Substitutions in a minibinder against a MarR-family protein

The target was a protein annotated as a member of the MarR (multiple antibiotic resistance) family, with a helix-turn-helix motif. Its site comprised exposed β-strands, neighbouring loops and parts of nearby helices.

Target sequence: MKFSPDCARNIMLAVEALEPDKTLTIPKLAEMYPDYSEDVINYNCLKLFEARFVVGVTVDVPLKTLPQVSRLYSLTFEGHQALEDMRPTSVWKQAKKAAEDLGSLSLHALAEIAANIVSASISSRFNQ

Starting binder, 64 residues: KVTFYGLDGSPAELAMIERQINLDYETNLRLKAEGSPEAEYYEIAFGEENRAEALRQIRAMMAQ

A model of the two together, with the target as the first chain:
């Protein structure tokens, strides 16, 4: 099953856009992002849980190795921070490239690289 | 087995999740009665056994 950084970032954006007291399901995410199958979305949600960026719940399914995501509730504090750094498209493209070149394409690596790019940009502006 | 991720454990968060679990169960019952193509997803995700386990975990956290 394939980790997709773009899918994970899209899931985070969708969770962030939720109205108060609303939640997301896998079928709804698949409607929002029809280029991803429900299985791909489910897998990337599990990666977001592993990274501690999203609040949610899974249930085990008999005869399957991967749990079924039941609900996504919100971003964690860490998820909000990571998304702010990953939100600008140019930062995101650079972070993916850097992570790929380093051979470390994990959500935490992507978030750290994005944060460094943002920090360097801010420092450059204020040192001028 | 039901597993929660990323909880901060605040009373407001736990109350919201408890409310949503009850709404999801009601949604599952309605979709089954309507014969919706989504009924299988909701039965896996929100059926009686999984609902009961989810509530037990959330209510145990609320009591802490």
């Amino acid at each position: 099953m394939k980790f997709s950084p773009d899918c994970a970032r899209n899931i985070m954006l969708a969770v962030e856009a939720l109205e108060p007291d609303k939640t997301l399901t896998i079928p709804k995410l698949a409607e929002m992002y029809p280029d991803y199958s429900e299985d791909v979305i489910n897998y990337n949600c599990l990666k977001l849980f592993e990274a501690r960026f999203v609040v949610g719940v899974t249930v085990d399914v008999p005869l399957k190795t991967l749990p079924q995501v039941s609900r996504l509730y919100s971003l964690t504090f860490e998820g909000h921070q990571a998304l702010e750094d990953m939100r600008p498209t140019s930062v995101w493209k650079q972070a993916k490239k850097a992570a790929e070149d380093l051979g470390s394409l994990s959500l935490h690596a992507l978030a750290e690289i994005a944060a460094n790019i943002v920090s360097a940009s801010i420092s450059s502006r204020f040192n001028q | 087995k039901v597993t929660f991720y990323g909880l901060d454990g605040s009373p407001a968060e736990l109350a919201m999740i408890e409310r949503q679990i009850n709404l999801d169960y009601e949604t599952n019952l309605r979709l089954k009665a309507e014969g919706s193509p989504e009924a299988e997803y909701y039965e896996i995700a929100f059926g009686e056994e999984n609902r009961a386990e989810a509530l037990r975990q959330i209510r145990a956290m609320m009591a802490q």

All structures and binding effects were computed, and none was measured. In the starting model, the binder's first strand paired with the target through backbone hydrogen bonds to G56, T58 and D60. Its first helix faced target D21, T23, R71 and Y73, and its second reached target P27 and the stretch from Q68 to R71. Each trial modified the best design so far, termed the reference, and was compared with it.

1. Flag on V2→F, Y5→N, I17→N and F46→Y: a large predicted affinity loss. In the reference, binder Y5 lay against target F49 and T58, I17 against Y73, and F46 against S70 and R71, while V2 only grazed the target strand. The variant could not be placed with confidence, so its contacts were unknown. Replacing Y5 and I17 with small polar residues may have removed needed hydrophobic surface.

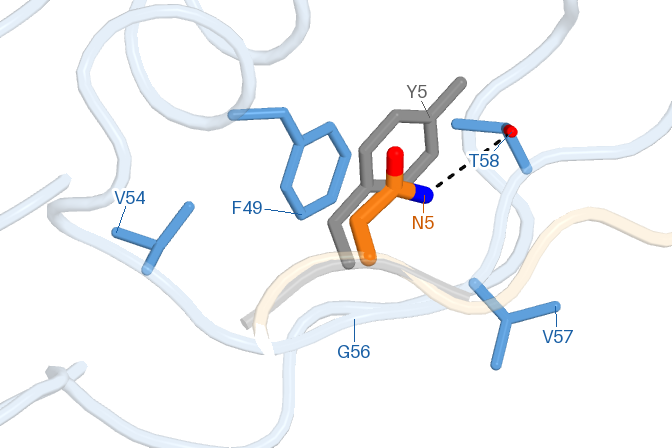
Binder Y5→N near target F49, G56 and T58, with the old side chain gray, the new one orange and target residues blue. The close-ups each come from a single predicted structure, whose polar contacts are dashed; only those that persist from model to model count as bonds in the text.

2. With E13→Q and N50→D, the binder was predicted to hold the target more firmly. Binder residue 13 still skimmed target V55, and residue 50 stayed against V59. Elsewhere, binder Q20 gained contact with target D21, while Y41 and I44 left target Q68. These shifts offered no clear explanation. Both substitutions entered the reference.

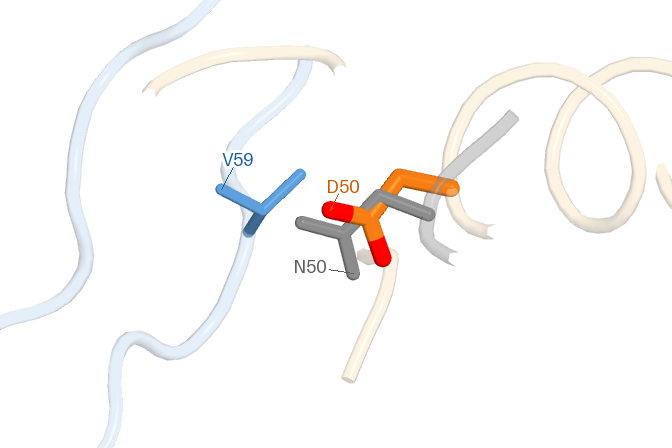
Binder N50→D beside target V59.

3. For this binder, I17→F with D24→E was predicted to hinder binding severely. Binder F17 added target V55 to the existing Y73 contact. Binder E24 kept the salt bridge to target R71, lay against that residue and hydrogen-bonded to Y73. The added contacts did not account for the loss, although two larger side chains may have crowded the first helix against the target.

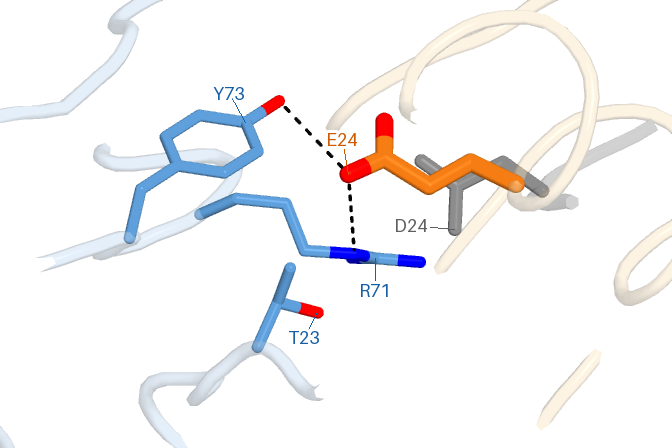
Binder D24→E near target T23, R71 and Y73.

4. K1→A, F4→N, G6→L and I17→E: a much worse binder, by prediction. No reliable bound arrangement emerged. In the reference, binder K1 bonded to the backbone of target D60, G6 sat near V54, V55 and T76, F4 covered V57, and I17 met Y73. Polar residues at 4 and 17 probably suited those hydrophobic partners poorly, and leucine may have strained the loop at 6.

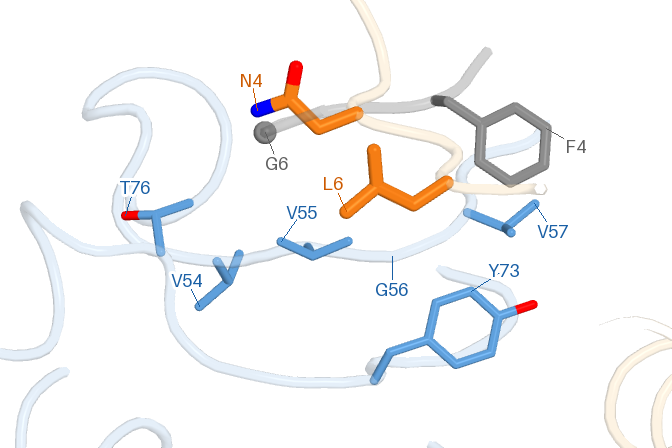
Binder F4→N and G6→L near target V55, V57, Y73 and T76.

5. Flag on K1→P and V2→L: a predicted affinity loss. Binder P1 retained the backbone bond to target D60 and rested against it, while L2 made firmer contact with V59 than valine had. Further away, binder Y41 lost target T25 and S70, and Y42 lost R71. Removing a positive charge near D60, or a valine well suited to strands, could have contributed.

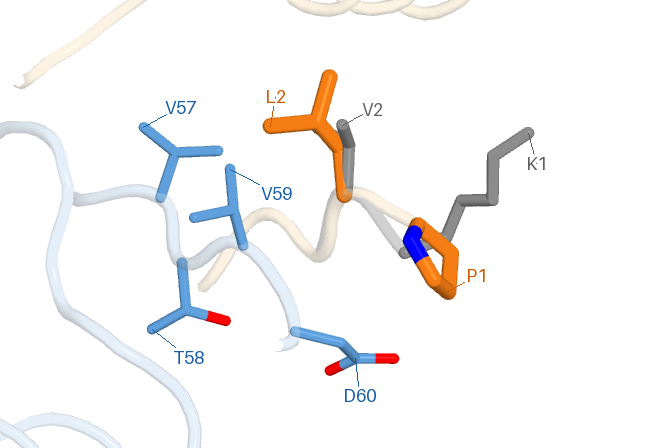
Binder K1→P and V2→L along target V57 to D60.

6. With T3→D, Y5→F, R19→P and Q20→F, the binder held the target far less firmly in the prediction. Binder D3 kept its backbone bond to target T58 but brought a negative charge near D60. Binder F5 preserved the ring contacts but, lacking a hydroxyl, lost the side-chain bond to T58. Binder P19 gave up the salt bridge to target D21 and put proline within a helix, whereas F20 kept glutamine's partners. Several liabilities were thus plausible, and none was isolated.

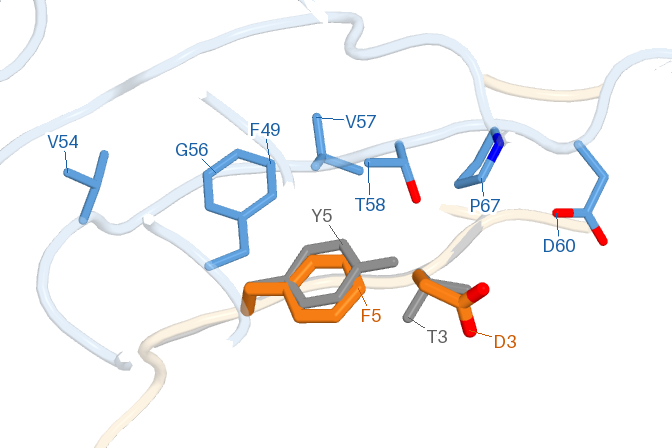
Binder Y5→F and T3→D near target F49, T58 and D60.

7. For this binder, F4→E with F46→L was expected to hinder binding greatly. Binder F4 had covered target V57, which glutamate only brushed. Binder F46 had spanned target V59, S70 and R71, whereas leucine reached R71 alone, and binder Y41 also lost T25 and S70. The result suggested that at least one of these rings supplied important hydrophobic coverage.

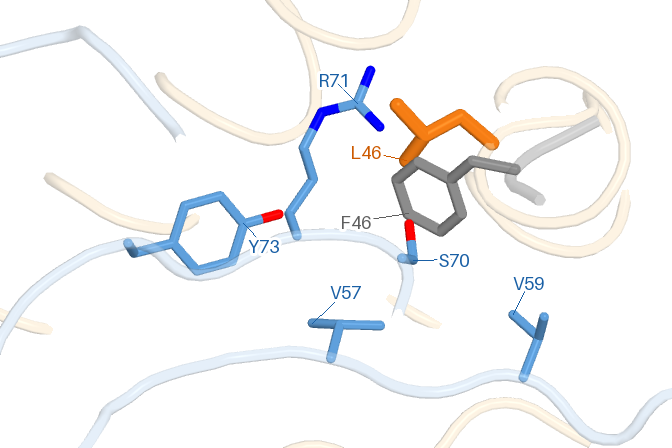
Binder F46→L near target V59, S70 and R71.

8. Y5→I, Q13→M, R19→W and A45→G: a worse binder, as modelled. Binder I5 stayed against target F49 and T58 but lost the side-chain hydrogen bond, and W19 lost the salt bridge to target D21. Binder M13 settled onto target V55, while G45 kept the backbone bond to S70. The missing polar interactions, perhaps with a helix loosened by glycine, may have outweighed the new packing.

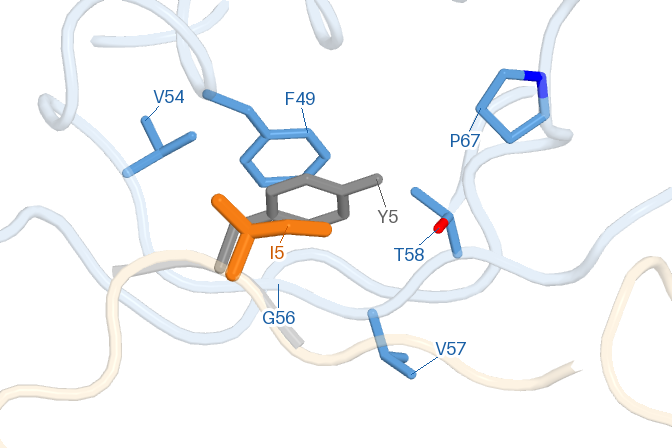
Binder Y5→I near target F49, G56 and T58.

9. Flag on A45→L and D50→N: a predicted affinity gain. Binder L45 exchanged a backbone hydrogen bond to target S70 for side-chain packing there, and the restored N50 remained against V59. Binder F4 gained target Y73, and Q20 moved from D21 to contact R71 and hydrogen-bond with T23, although Y41 lost T25 and S70. Leucine may have filled the space beside S70 better than alanine. Both substitutions were carried forward.

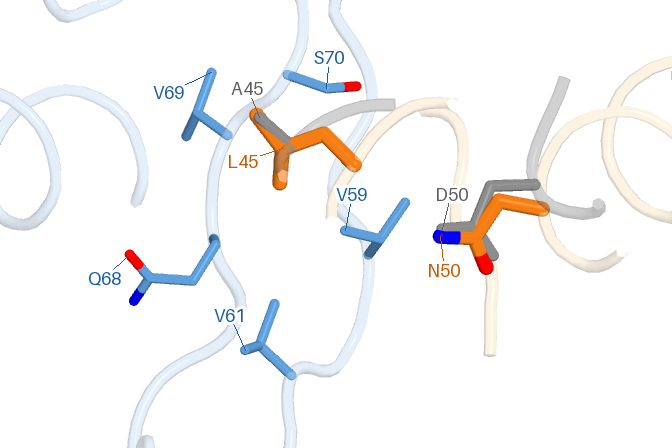
Binder A45→L and D50→N near target V59, Q68 and S70.

10. With M16→F and F46→Y, the modelled binder held the target less firmly. Binder F16 extended beyond methionine's partner, target Y73, to D21 and T23. Binder Y46 hydrogen-bonded to the backbone of target S70 but lost R71. Binder Q20 also lost R71 and its bond to T23, while L45 gained target Q68. Reduced coverage of R71 was a possible cause, but the two substitutions could not be separated.

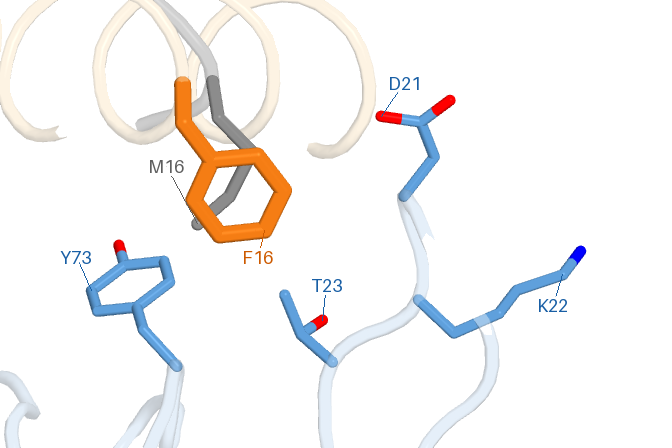
Binder M16→F near target D21, T23 and Y73.

11. For this binder, Y41→E with F46→Y was predicted to be roughly binding-neutral. Binder Y41 had rested on target P27, whereas glutamate found no stable partner. Binder Y46 again traded target R71 for a hydrogen bond to the S70 backbone. The P27 contact therefore appeared dispensable and tyrosine tolerable at 46, unless their effects cancelled. The reference was retained.

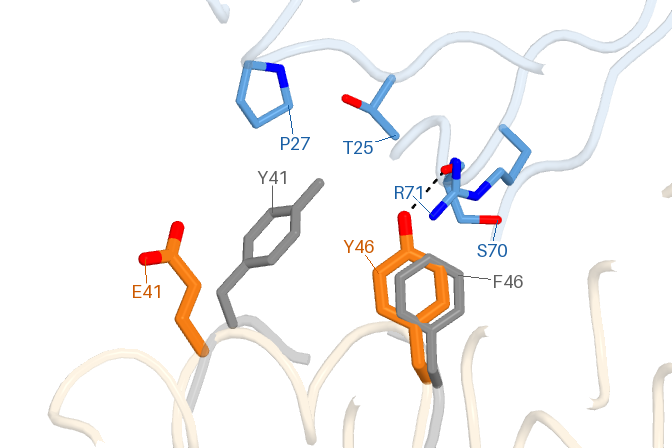
Binder F46→Y and Y41→E near target P27, S70 and R71.

12. N22→E and M62→R: essentially no change in predicted binding. These binder positions, in the first and third helices, made no persistent target contact before or after substitution, which probably explained their tolerance of charge. Binder Q20 lost its hydrogen bond to target T23 without evident cost. Neither substitution was kept.

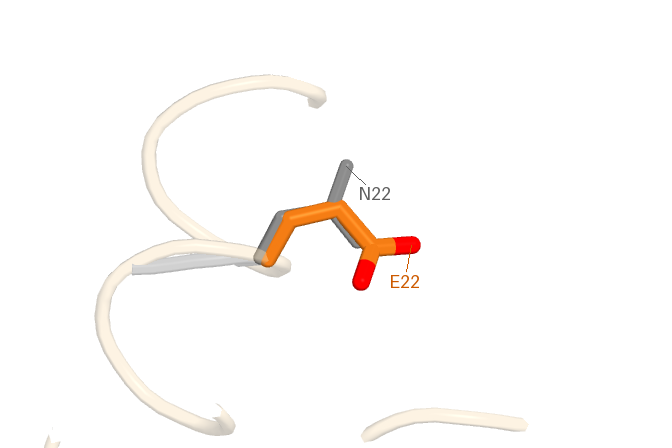
Binder N22→E, with no target residue close enough to be drawn.

13. Flag on K1→R and Q13→P: a computed affinity loss. Binder R1 reproduced lysine's backbone bond and packing with target D60. Binder P13 lost glutamine's light contact with target V55, which L7 now touched, and Q20 lost its bond to T23. These small changes explained little. Proline, which cannot donate a backbone hydrogen bond, may have disturbed the first helix.

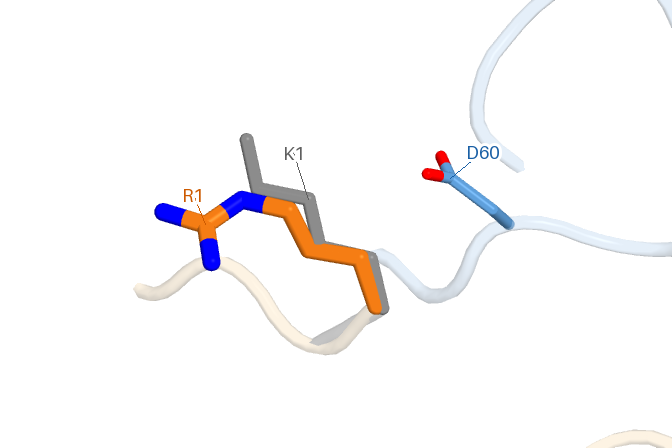
Binder K1→R beside target D60.

14. With M16→F, L23→R, N28→Y and E48→K, the binder was expected to hold the target more firmly. Binder R23 formed a salt bridge to target D21, where leucine had had no steady partner, and F16 again spanned D21, T23 and Y73. Binder Q20 gave up its T23 bond and R71 contact for a hydrogen bond to D21, and L45 reached target Q68. Binder positions 28 and 48 stayed clear of the target. Since F16 had also appeared in a weaker design, the added positive charge at D21 was an attractive, though unproven, explanation. All four substitutions entered the reference.

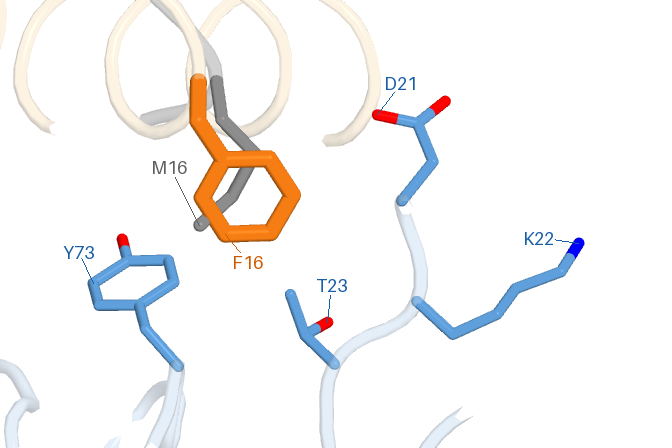
Binder M16→F near target D21, T23 and Y73.

15. For this binder, K1→M, T3→S, Y5→Q and G6→V were together predicted to hinder binding severely. The backbone bonds to the target strand survived, but binder M1 no longer lay against target D60. Binder Q5 kept target F49 while losing V57 and T58. Binder V6 pressed against target F49, R52, V54 and T76, where glycine had made little contact. Binder Q20 and R23 lost their bonds to target D21, and N50 left V59, suggesting that the altered strand and loop had shifted the whole binder.

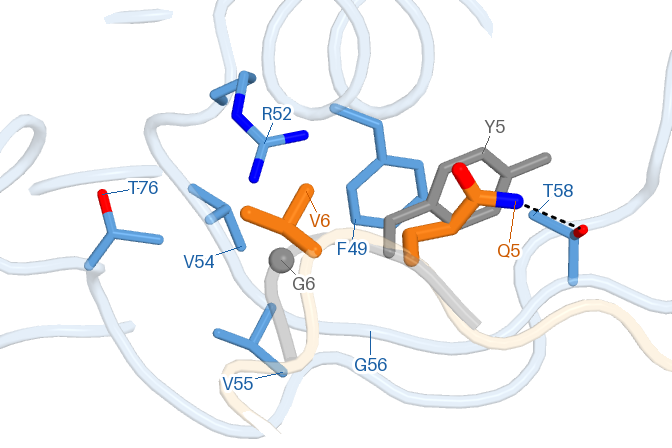
Binder Y5→Q and G6→V near target F49, R52, T58 and T76.

16. Y5→N and F46→Q: a far worse binder in the calculation. Binder N5 kept target F49 and the backbone bond to G56 but lost V57 and T58. Binder Q46 made no lasting contact where phenylalanine had covered target S70 and R71. Neighbouring binder residues found new partners, but the R23 salt bridge to target D21 disappeared. Small polar amides were apparently poor replacements for this pair of rings.

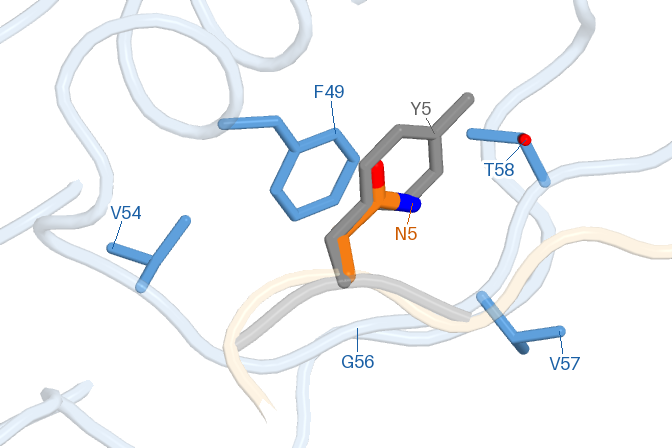
Binder Y5→N near target F49, G56, V57 and T58.

The best design was that of trial 14, which had a confidently modelled interface and was predicted to bind far better than the start. It carried E13→Q, M16→F, L23→R, N28→Y, A45→L and E48→K.

Final sequence: KVTFYGLDGSPAQLAFIERQINRDYETYLRLKAEGSPEAEYYEILFGKENRAEALRQIRAMMAQ

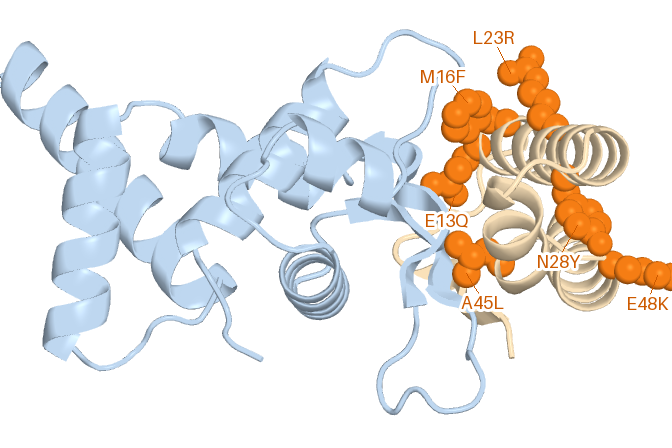
The final complex, with the target pale blue, the binder pale orange and side chains that differ from the start shown as orange spheres.

Because substitutions were always combined, preferences at single positions remained inferences. The predictions favored a binder strand paired with target G56, T58 and D60, with F4 covering target V57 and Y73. Binder Y5 offered both a ring against target F49 and a hydroxyl for T58, and every design that replaced it fared worse. On the first helix, the favored arrangement placed hydrophobic residues 16 and 17 against target Y73, arginines 19 and 23 and a hydrogen-bonding Q20 at target D21, and a short acidic D24 at target R71. On the second, it placed leucine at 45 against target Q68 and S70, with an aromatic ring at 46. Binder positions 22, 41 and 62 appeared permissive. The predictions disfavored designs with polar replacements at binder 4 or 17, bulk at G6, an acid near target D60, non-aromatic residues at 46, or proline in the first helix.